Researcher: The target is a GntR family transcriptional regulator from a Cloacimonadota bacterium, possibly just one domain of it, and the binder is a nanobody.

Target sequence: MKFNDNIPIYLQIKEEIENAIITSSLKEEEAIPSIRTLAQQYRLNPQTVSNAISELLNQGVLFKKRGIGMFVEKGAQTRLTKAKRKKFLEIDLQACIEKSKSLGLTKTELIKTIEANYPVGGE

Starting nanobody: QVQLVESGGGLVQAGDSLRLSCAASGRGINHADLGWFRQAPGKERERVASITSIGGIIDYADSVKGRFTISRDNAKRTLYLQMNTLKPEDTAVYYCAADFLGVREYWGQGTQVTVSS

Here is the predicted structure of the unmutated complex.
Amino acid sequence: MKFNDNIPIYLQIKEEIENAIITSSLKEEEAIPSIRTLAQQYRLNPQTVSNAISELLNQGVLFKKRGIGMFVEKGAQTRLTKAKRKKFLEIDLQACIEKSKSLGLTKTELIKTIEANYPVGGE
Amino acid sequence: QVQLVESGGGLVQAGDSLRLSCAASGRGINHADLGWFRQAPGKERERVASITSIGGIIDYADSVKGRFTISRDNAKRTLYLQMNTLKPEDTAVYYCAADFLGVREYWGQGTQVTVSS
């Protein structure tokens, strides 16, 4: 199982939908699969999927077309990318840096690791 | 643009083992459900094994359970199919596939596996 036991499952489902939007695997104004379809596909309780969808609706990432389904809101990709990028730089990366310091990793070692995992020259 | 490239096919004898690899690239590939499909001459393409992106849920076709093992290495962006105790019935072109929430599907070009009796 790939679910993280320390995080509520519905937040992990929410994040997967967000990642699909950010990477353009799910395009703006495109329908998403139904709650029932997602629950069957991932062997989840429909209420768990419903909780994830409800948060995305409340945040304006998704919208309903009555009787048709749920769709990705215009501008959702840009808003999600901006928010996730900001959170990553300000919170997640900072936490990783502090942990690296506590483990005695040097700035040089961290930069070397980063360079090894990015294509040289961005090509 | 998602790309999937299969390798590891070949001609083997019944009872032999083969390991197929699928090099997967593209934005969000680690969030795709991945799978192996096969198509024997004159037959419809059938699912062999699949592994979901969330939950890591693995499914096998009944005909391969206990003989085949699917795995994925997200760091290497590679999907594997270990095929043990091969039978002539396993002869087919094997395809790697990526599926994004059932909305987008991508397919490789296939690799031939031939199992002689």

How does this design sit?

Modeller: The structures and binding effects here may be plausible, but all are computed and none is measured. Numbering runs sequentially along each chain, without an antibody scheme.

In CDR1, Arg27 and His31 meet a target helix, hydrogen bonding to the Ile22 backbone and to Glu16, while Asp33 bonds to the target's Gln41 and Tyr42. In CDR2, Thr52, Ile54 and Ile57 gather around Tyr42, and Asp59 forms a salt bridge with the target's Arg43. In CDR3, Phe100, Leu101 and Val103 rest against the target's loop residues Ser25, Leu26 and Pro33, and Arg104 pairs with its Glu30.

Researcher: What does D99N, at the base of CDR3, do?

Modeller: It is expected to be a much stronger binder and becomes the running best. Asp99 only grazes the target's Gln41, and Asn99 has no lasting contact. The binder's Leu101 gains contact with the target's Leu26, while the Asp59 salt bridge disappears. These contacts hardly explain the gain; perhaps an unpaired negative charge is costly so near the interface.

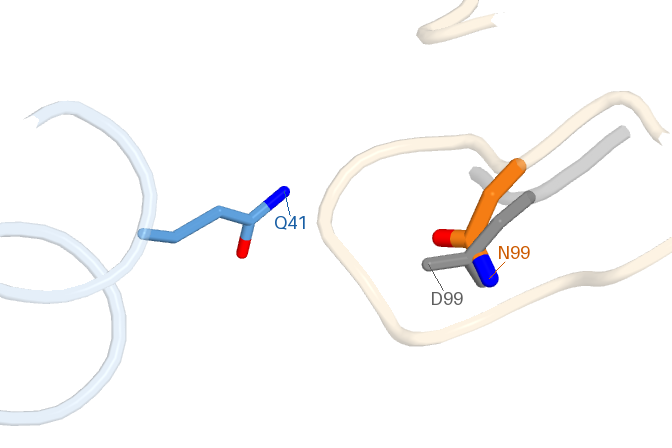
D99N beside the target's Gln41, with the old side chain gray, the new one orange and target residues blue. These views use one predicted model apiece and draw its polar contacts as dashes; the text counts only contacts that most of the models share.

Researcher: And G28L, in CDR1?

Modeller: That variant ranks lower and is set aside. Gly28 only brushes the target's Thr23, whereas leucine lies against both Asn19 and Thr23. The Asp59 salt bridge returns, but the binder's Ser53 loses a hydrogen bond to the target's Glu16, which may outweigh the added packing.

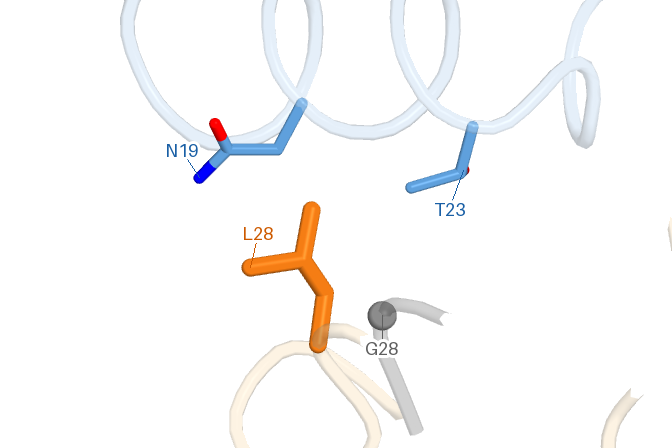
G28L with the target's Asn19 and Thr23.

Researcher: How does L101E, in CDR3, fare?

Modeller: It is predicted to be severely damaging. Leu101 in the running best nestles among the target's Ile17, Leu26 and Tyr42, and with glutamate the nanobody cannot be placed reliably. Burying a carboxylate in such greasy surroundings would strip away its water with little in return.

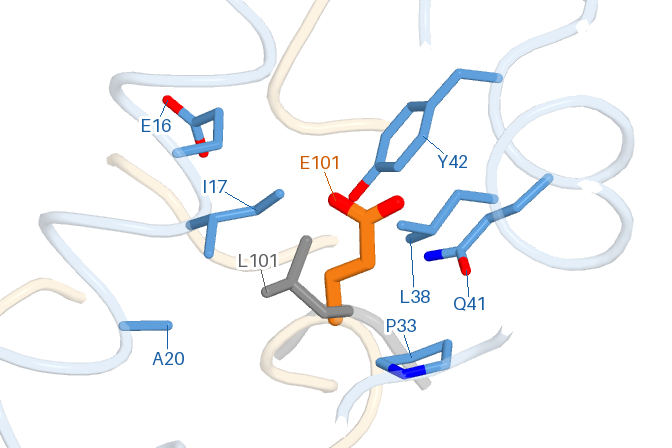
L101E overlaid on the earlier pose, near the target's Ile17, Leu38 and Tyr42.

Researcher: What about L101S?

Modeller: Serine is computed to be highly unfavorable, and the pose is uncertain. It carries no charge, so charge cannot be the whole problem here. It is probably too short and polar to fill the space leucine occupies.

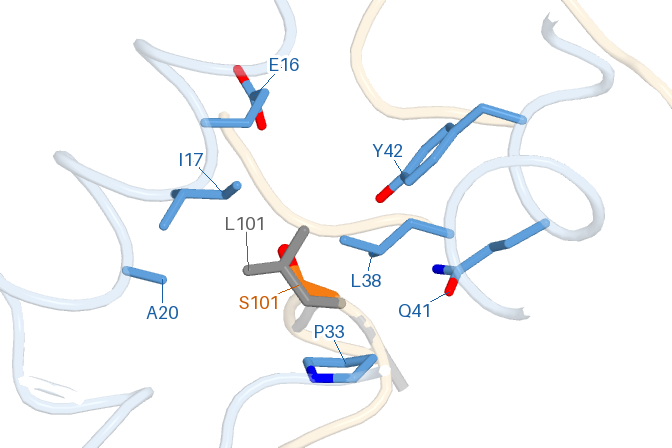
L101S on the earlier pose, with the target's Ile17, Pro33 and Tyr42.

Researcher: And L101T?

Modeller: This ranks far lower too, with no dependable binding mode. Threonine adds a methyl group to serine, but it still has a hydroxyl and presumably lacks leucine's reach toward the target's Ile17 and Tyr42.

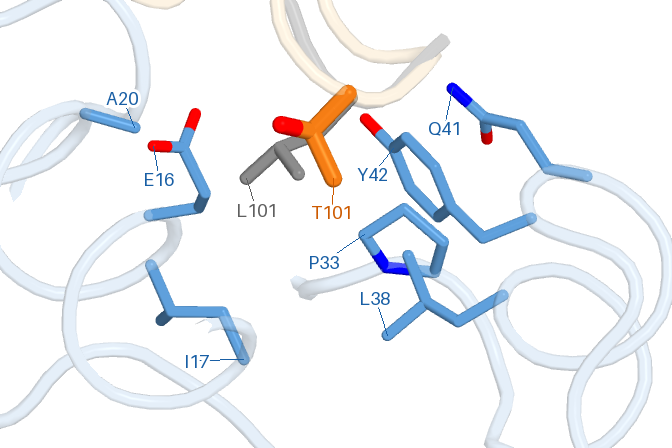
L101T superimposed on the earlier pose, by the target's Ile17, Ala20 and Tyr42.

Researcher: What happens next door with F100L?

Modeller: The change is predicted to destabilize the complex greatly. Phe100 lies against the target's Ser25, and the leucine variant has no trustworthy placement. That modest contact does not account for the size of the loss. The broad, flat ring may cover this surface, or support CDR3, in a way leucine cannot.

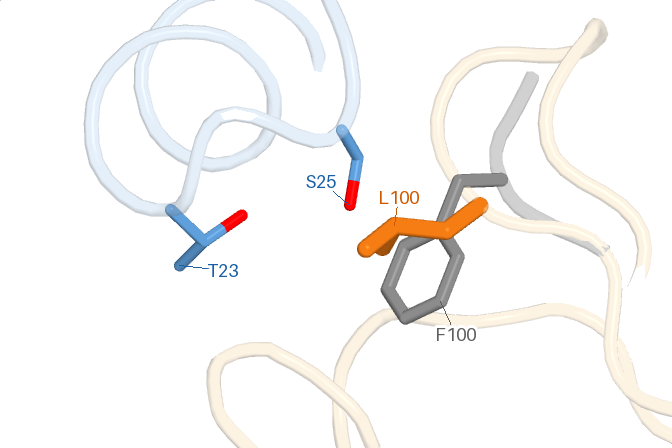
F100L laid onto the earlier pose, beside the target's Thr23 and Ser25.

Researcher: Further along CDR3, how about V103I+R104P?

Modeller: Expect a far weaker binder from that pair. Val103 touches the target's Leu26 and Pro33, while Arg104 bonds to its Ser25 backbone and forms a salt bridge with Glu30. The variant's pose is unresolved. Proline can make neither of arginine's interactions and restricts the backbone, but isoleucine might also crowd the site, so the blame cannot be divided.

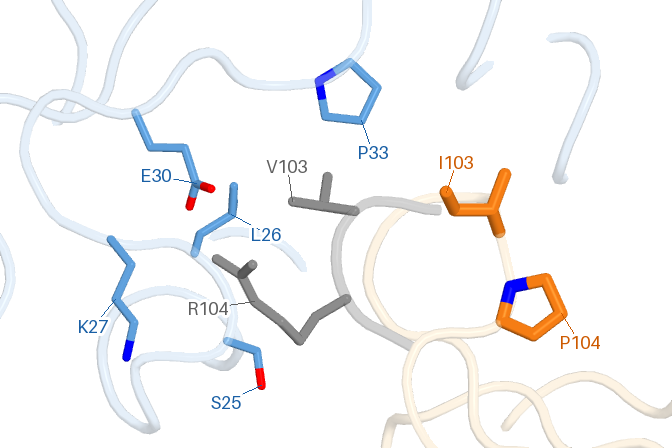
V103I+R104P on the earlier pose, with the target's Ser25, Leu26, Glu30 and Pro33.

Researcher: What comes of H31F+I57S, across CDR1 and CDR2?

Modeller: Together they are computed to be strongly unfavorable. His31 hydrogen bonds to the target's Glu16 and Asn19, and Ile57 leans on its Met1, Tyr42 and Arg43. No convincing pose emerges afterward. Phenylalanine lacks histidine's bonding nitrogens and serine lacks isoleucine's nonpolar bulk, so either could be responsible.

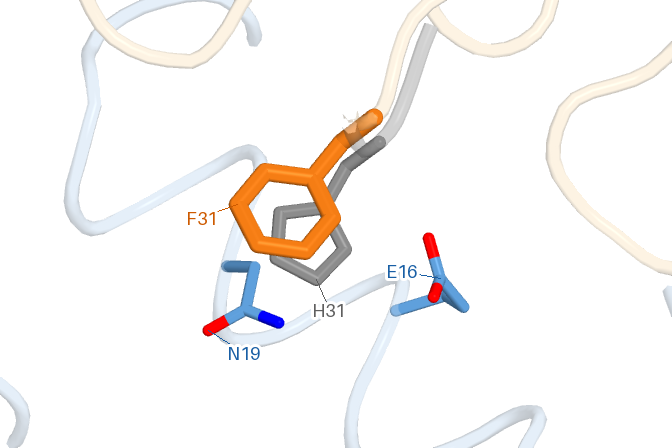
H31F with the target's Glu16 and Asn19.

Researcher: And R27D+I57D, in the same loops?

Modeller: This variant ranks much lower, and its placement is unreliable. In the running best, Arg27 rests on the target's Thr23, and Ile57 helps cover Tyr42. Aspartate is short and charged, so it would reproduce either contact poorly, even with the target's Arg43 near position 57. Neither change is tested alone.

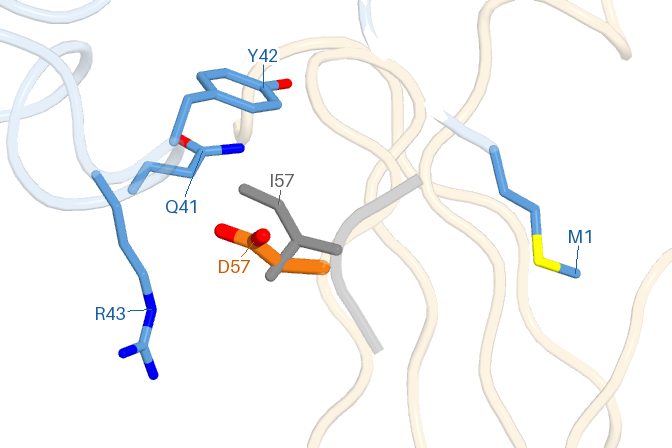
I57D near the target's Met1, Tyr42 and Arg43.

Researcher: What does G55D do in CDR2?

Modeller: It is predicted to be damaging. Gly55 makes a backbone-to-backbone hydrogen bond with the target's Lys2. Aspartate instead sits against Phe3, and the binder's Arg72 picks up contact with Met1. Trading a hydrogen bond for a charge beside a nonpolar ring is plausibly a poor exchange.

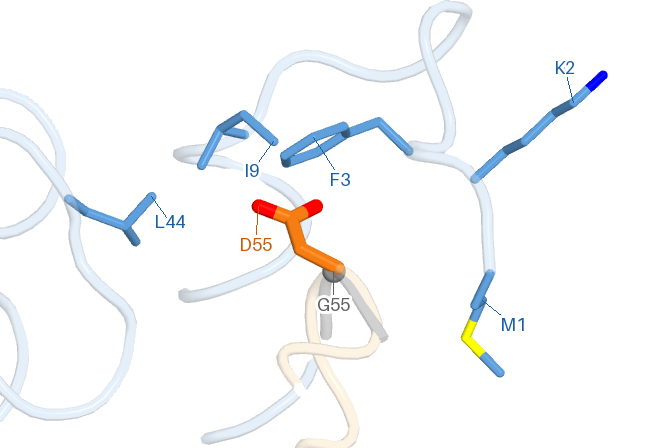
G55D with the target's Met1, Lys2 and Phe3.

Researcher: And its neighbor, with I54Y?

Modeller: Tyrosine is expected to give a much weaker binder. Ile54 fits between the target's Ile13, Glu16 and Tyr42, where two helices meet, and the variant finds no well-defined pose. A long, rigid ring may simply be too large for that recess.

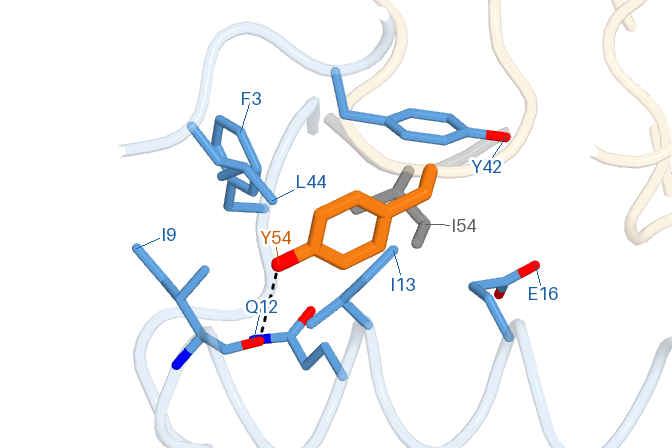
I54Y among the target's Ile13, Glu16 and Tyr42.

Researcher: How does G55V compare?

Modeller: It is predicted to be tolerated, ranking about level, so the running best stays. Like aspartate, valine gives up the bond to the target's Lys2 and meets Phe3, and here the Asp59 salt bridge returns. A small nonpolar group may suit that ring well enough to break even.

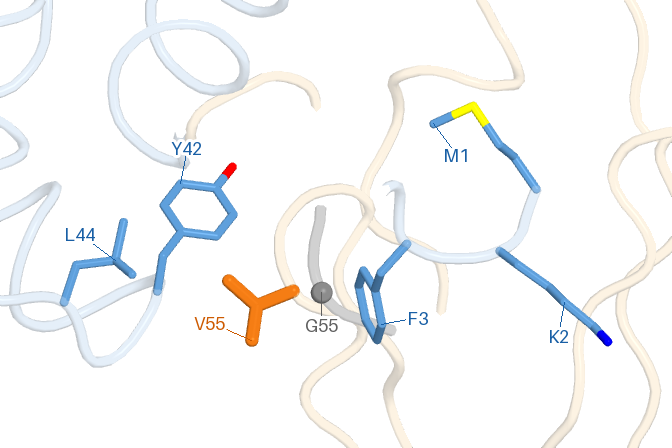
G55V beside the target's Lys2 and Phe3.

Researcher: What about L101R, in CDR3?

Modeller: Arginine is predicted to destabilize the complex severely, and no credible pose replaces leucine's fit against the target's Ile17, Leu26 and Tyr42. It has ample length but ends in a charge. Alongside glutamate, serine and threonine, it suggests that this pocket needs nonpolar bulk.

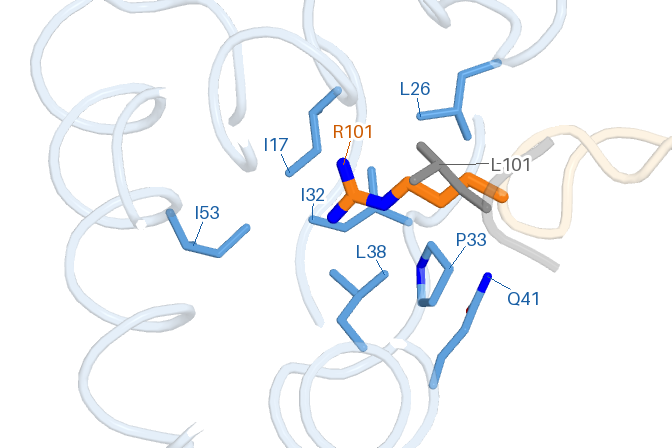
L101R overlaid on the earlier pose, near the target's Ile17, Leu26 and Leu38.

Researcher: What is the effect of D33N, in CDR1?

Modeller: The change is predicted to be advantageous, and it joins D99N in the running best. Asn33 keeps aspartate's hydrogen bonds to the target's Gln41 and Tyr42, though it loses the packing against Tyr42. In CDR2, Ile54 gains contact with the target's Gln12, and the backbones of Gly55 and Gly56 bond to that of Met1. Both original partners are neutral, so an amide may serve them without the cost of burying a charge.

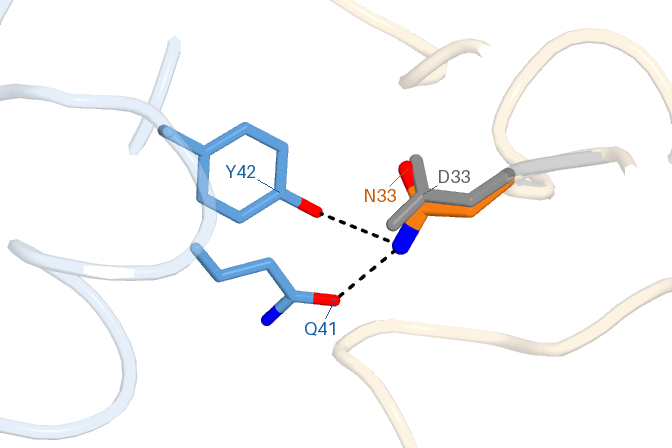
D33N with the target's Gln41 and Tyr42.

Researcher: How does I51F+G55I, in CDR2, turn out?

Modeller: It ranks far below the new running best. Phe51 presses on the target's Met1, which Ile51 only skims, and Ile55 swaps glycine's bond to Met1 for contact with Leu44. The binder's Arg27 gains a bond to the target's Ile22 backbone. However, the binder loses its hydrogen bonds from Asn33 to Gln41 and from Ser53 to Glu16, along with Leu101's contact with Glu16. The added bulk may shift the central interface.

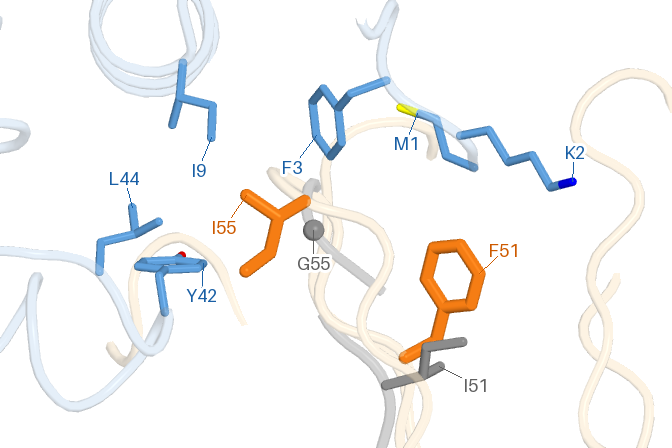
I51F+G55I near the target's Met1 and Leu44.

Researcher: And G55I alone?

Modeller: It is computed to be unfavorable, though less so than the pair, which suggests Phe51 adds harm there. Ile55 reaches the target's Ile9, and the binder's Asn33 settles against Tyr42. But the Gly55 and Gly56 bonds to Met1 disappear, Ile54 leaves Phe3, and Ile57 leaves Tyr42. Isoleucine seems to find a contact at its neighbors' expense.

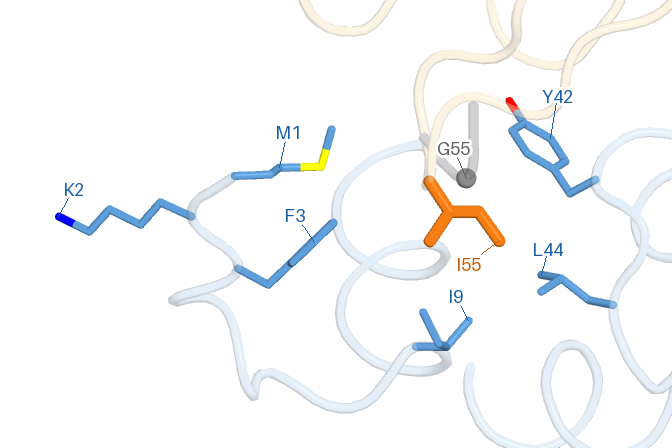
G55I with the target's Met1, Phe3 and Ile9.

Researcher: What about G28L+G55R?

Modeller: This variant is expected to be a stronger binder, and both changes enter the running best. Leu28 covers the target's Asn19, Ile22 and Thr23, where glycine scarcely made contact. Arg55 lies along the target's Ile9 and Leu44 and hydrogen bonds to the backbone of Tyr42 and Arg43. The binder's Phe100 gains Ala20 and Thr23, and Asn33 rests on Tyr42 but gives up its bond to Gln41. The backbone bonds to Met1 and Ile54's contact with Phe3 also go.

Arginine offers a nonpolar stem and a hydrogen-bonding tip, which could repay glycine's lost bond better than aspartate, valine or isoleucine can. G28L alone ranks lower, but on an earlier design, and G55R is never tested alone, so the credit belongs to the pair.

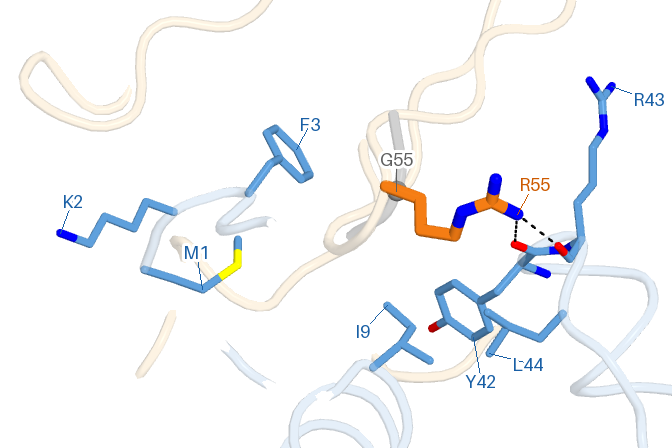
G55R with the target's Ile9, Tyr42, Arg43 and Leu44.

Researcher: What does N30I, in CDR1, do?

Modeller: It is predicted to be damaging and is left out. Neither side chain keeps in contact with the target. The binder regains contacts from Asn33 to Gln41 and from Leu101 to Leu26, but Leu28 leaves the target's Asn19 and Ile22, and Ser53 loses its bond to Glu16. The effect looks indirect, perhaps through the shape of CDR1.

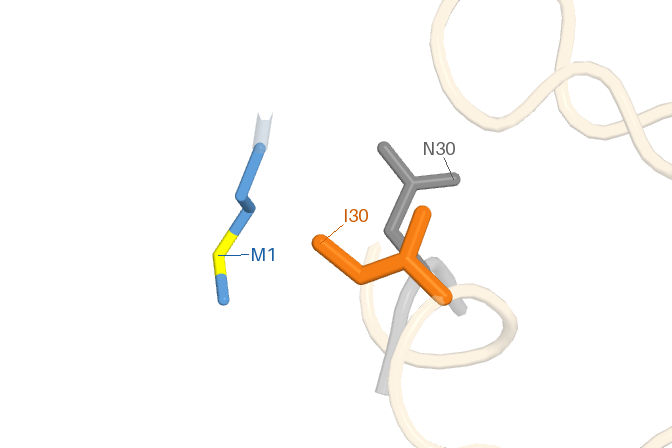
N30I with the target's Met1.

Researcher: And N30D?

Modeller: It ranks about the same, so Asn30 stays. Aspartate makes no persistent target contact either. Its asparagine-like shape may preserve the loop, and its charge can presumably remain in water.

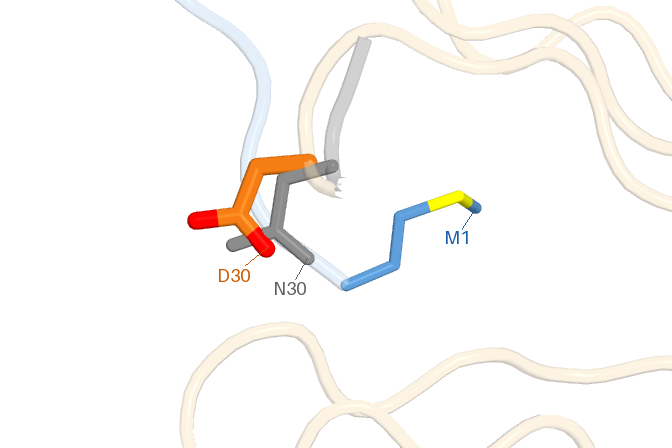
N30D with the target's Met1.

Researcher: Which design is best overall?

Modeller: The one carrying G28L+D33N+G55R+D99N. It is expected to be a far stronger binder than the start, and its interface is predicted with confidence.

Final sequence: QVQLVESGGGLVQAGDSLRLSCAASGRLINHANLGWFRQAPGKERERVASITSIRGIIDYADSVKGRFTISRDNAKRTLYLQMNTLKPEDTAVYYCAANFLGVREYWGQGTQVTVSS

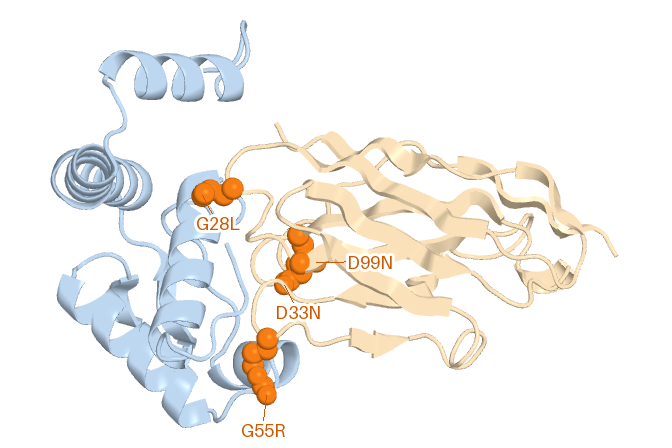
The whole final complex, with the target pale blue, the binder pale orange and side chains that differ from the start as orange spheres.

Researcher: So what does this target want from a binder?

Modeller: The predictions favor a nonpolar core around the target's Tyr42. The binder's Leu101 fills the pocket lined by Ile17, Ala20, Pro33, Leu38 and Tyr42, and its Ile54 fits against Ile13 and Tyr42. An aromatic ring is preferred at binder position 100, and neutral amides beat aspartate at 33 and 99. Leu28 and Arg55 are favored together, extending contact to the target's Ile22 and Thr23 on one side and Ile9 and Leu44 on the other.

The final model also retains hydrogen bonds from the binder's His31 and Ser53 to Glu16, packing by Ile57 and Val103, and salt bridges from Asp59 to Arg43 and Arg104 to Glu30, though no variant isolates their value.

The predictions argue against polar or charged side chains at binder position 101, leucine at 100, tyrosine at 54, aspartate or isoleucine at 55, and isoleucine at 30. They also disfavor added bulk that gains a local contact while disturbing the hydrogen bonds and packing around the target's Glu16 and Tyr42.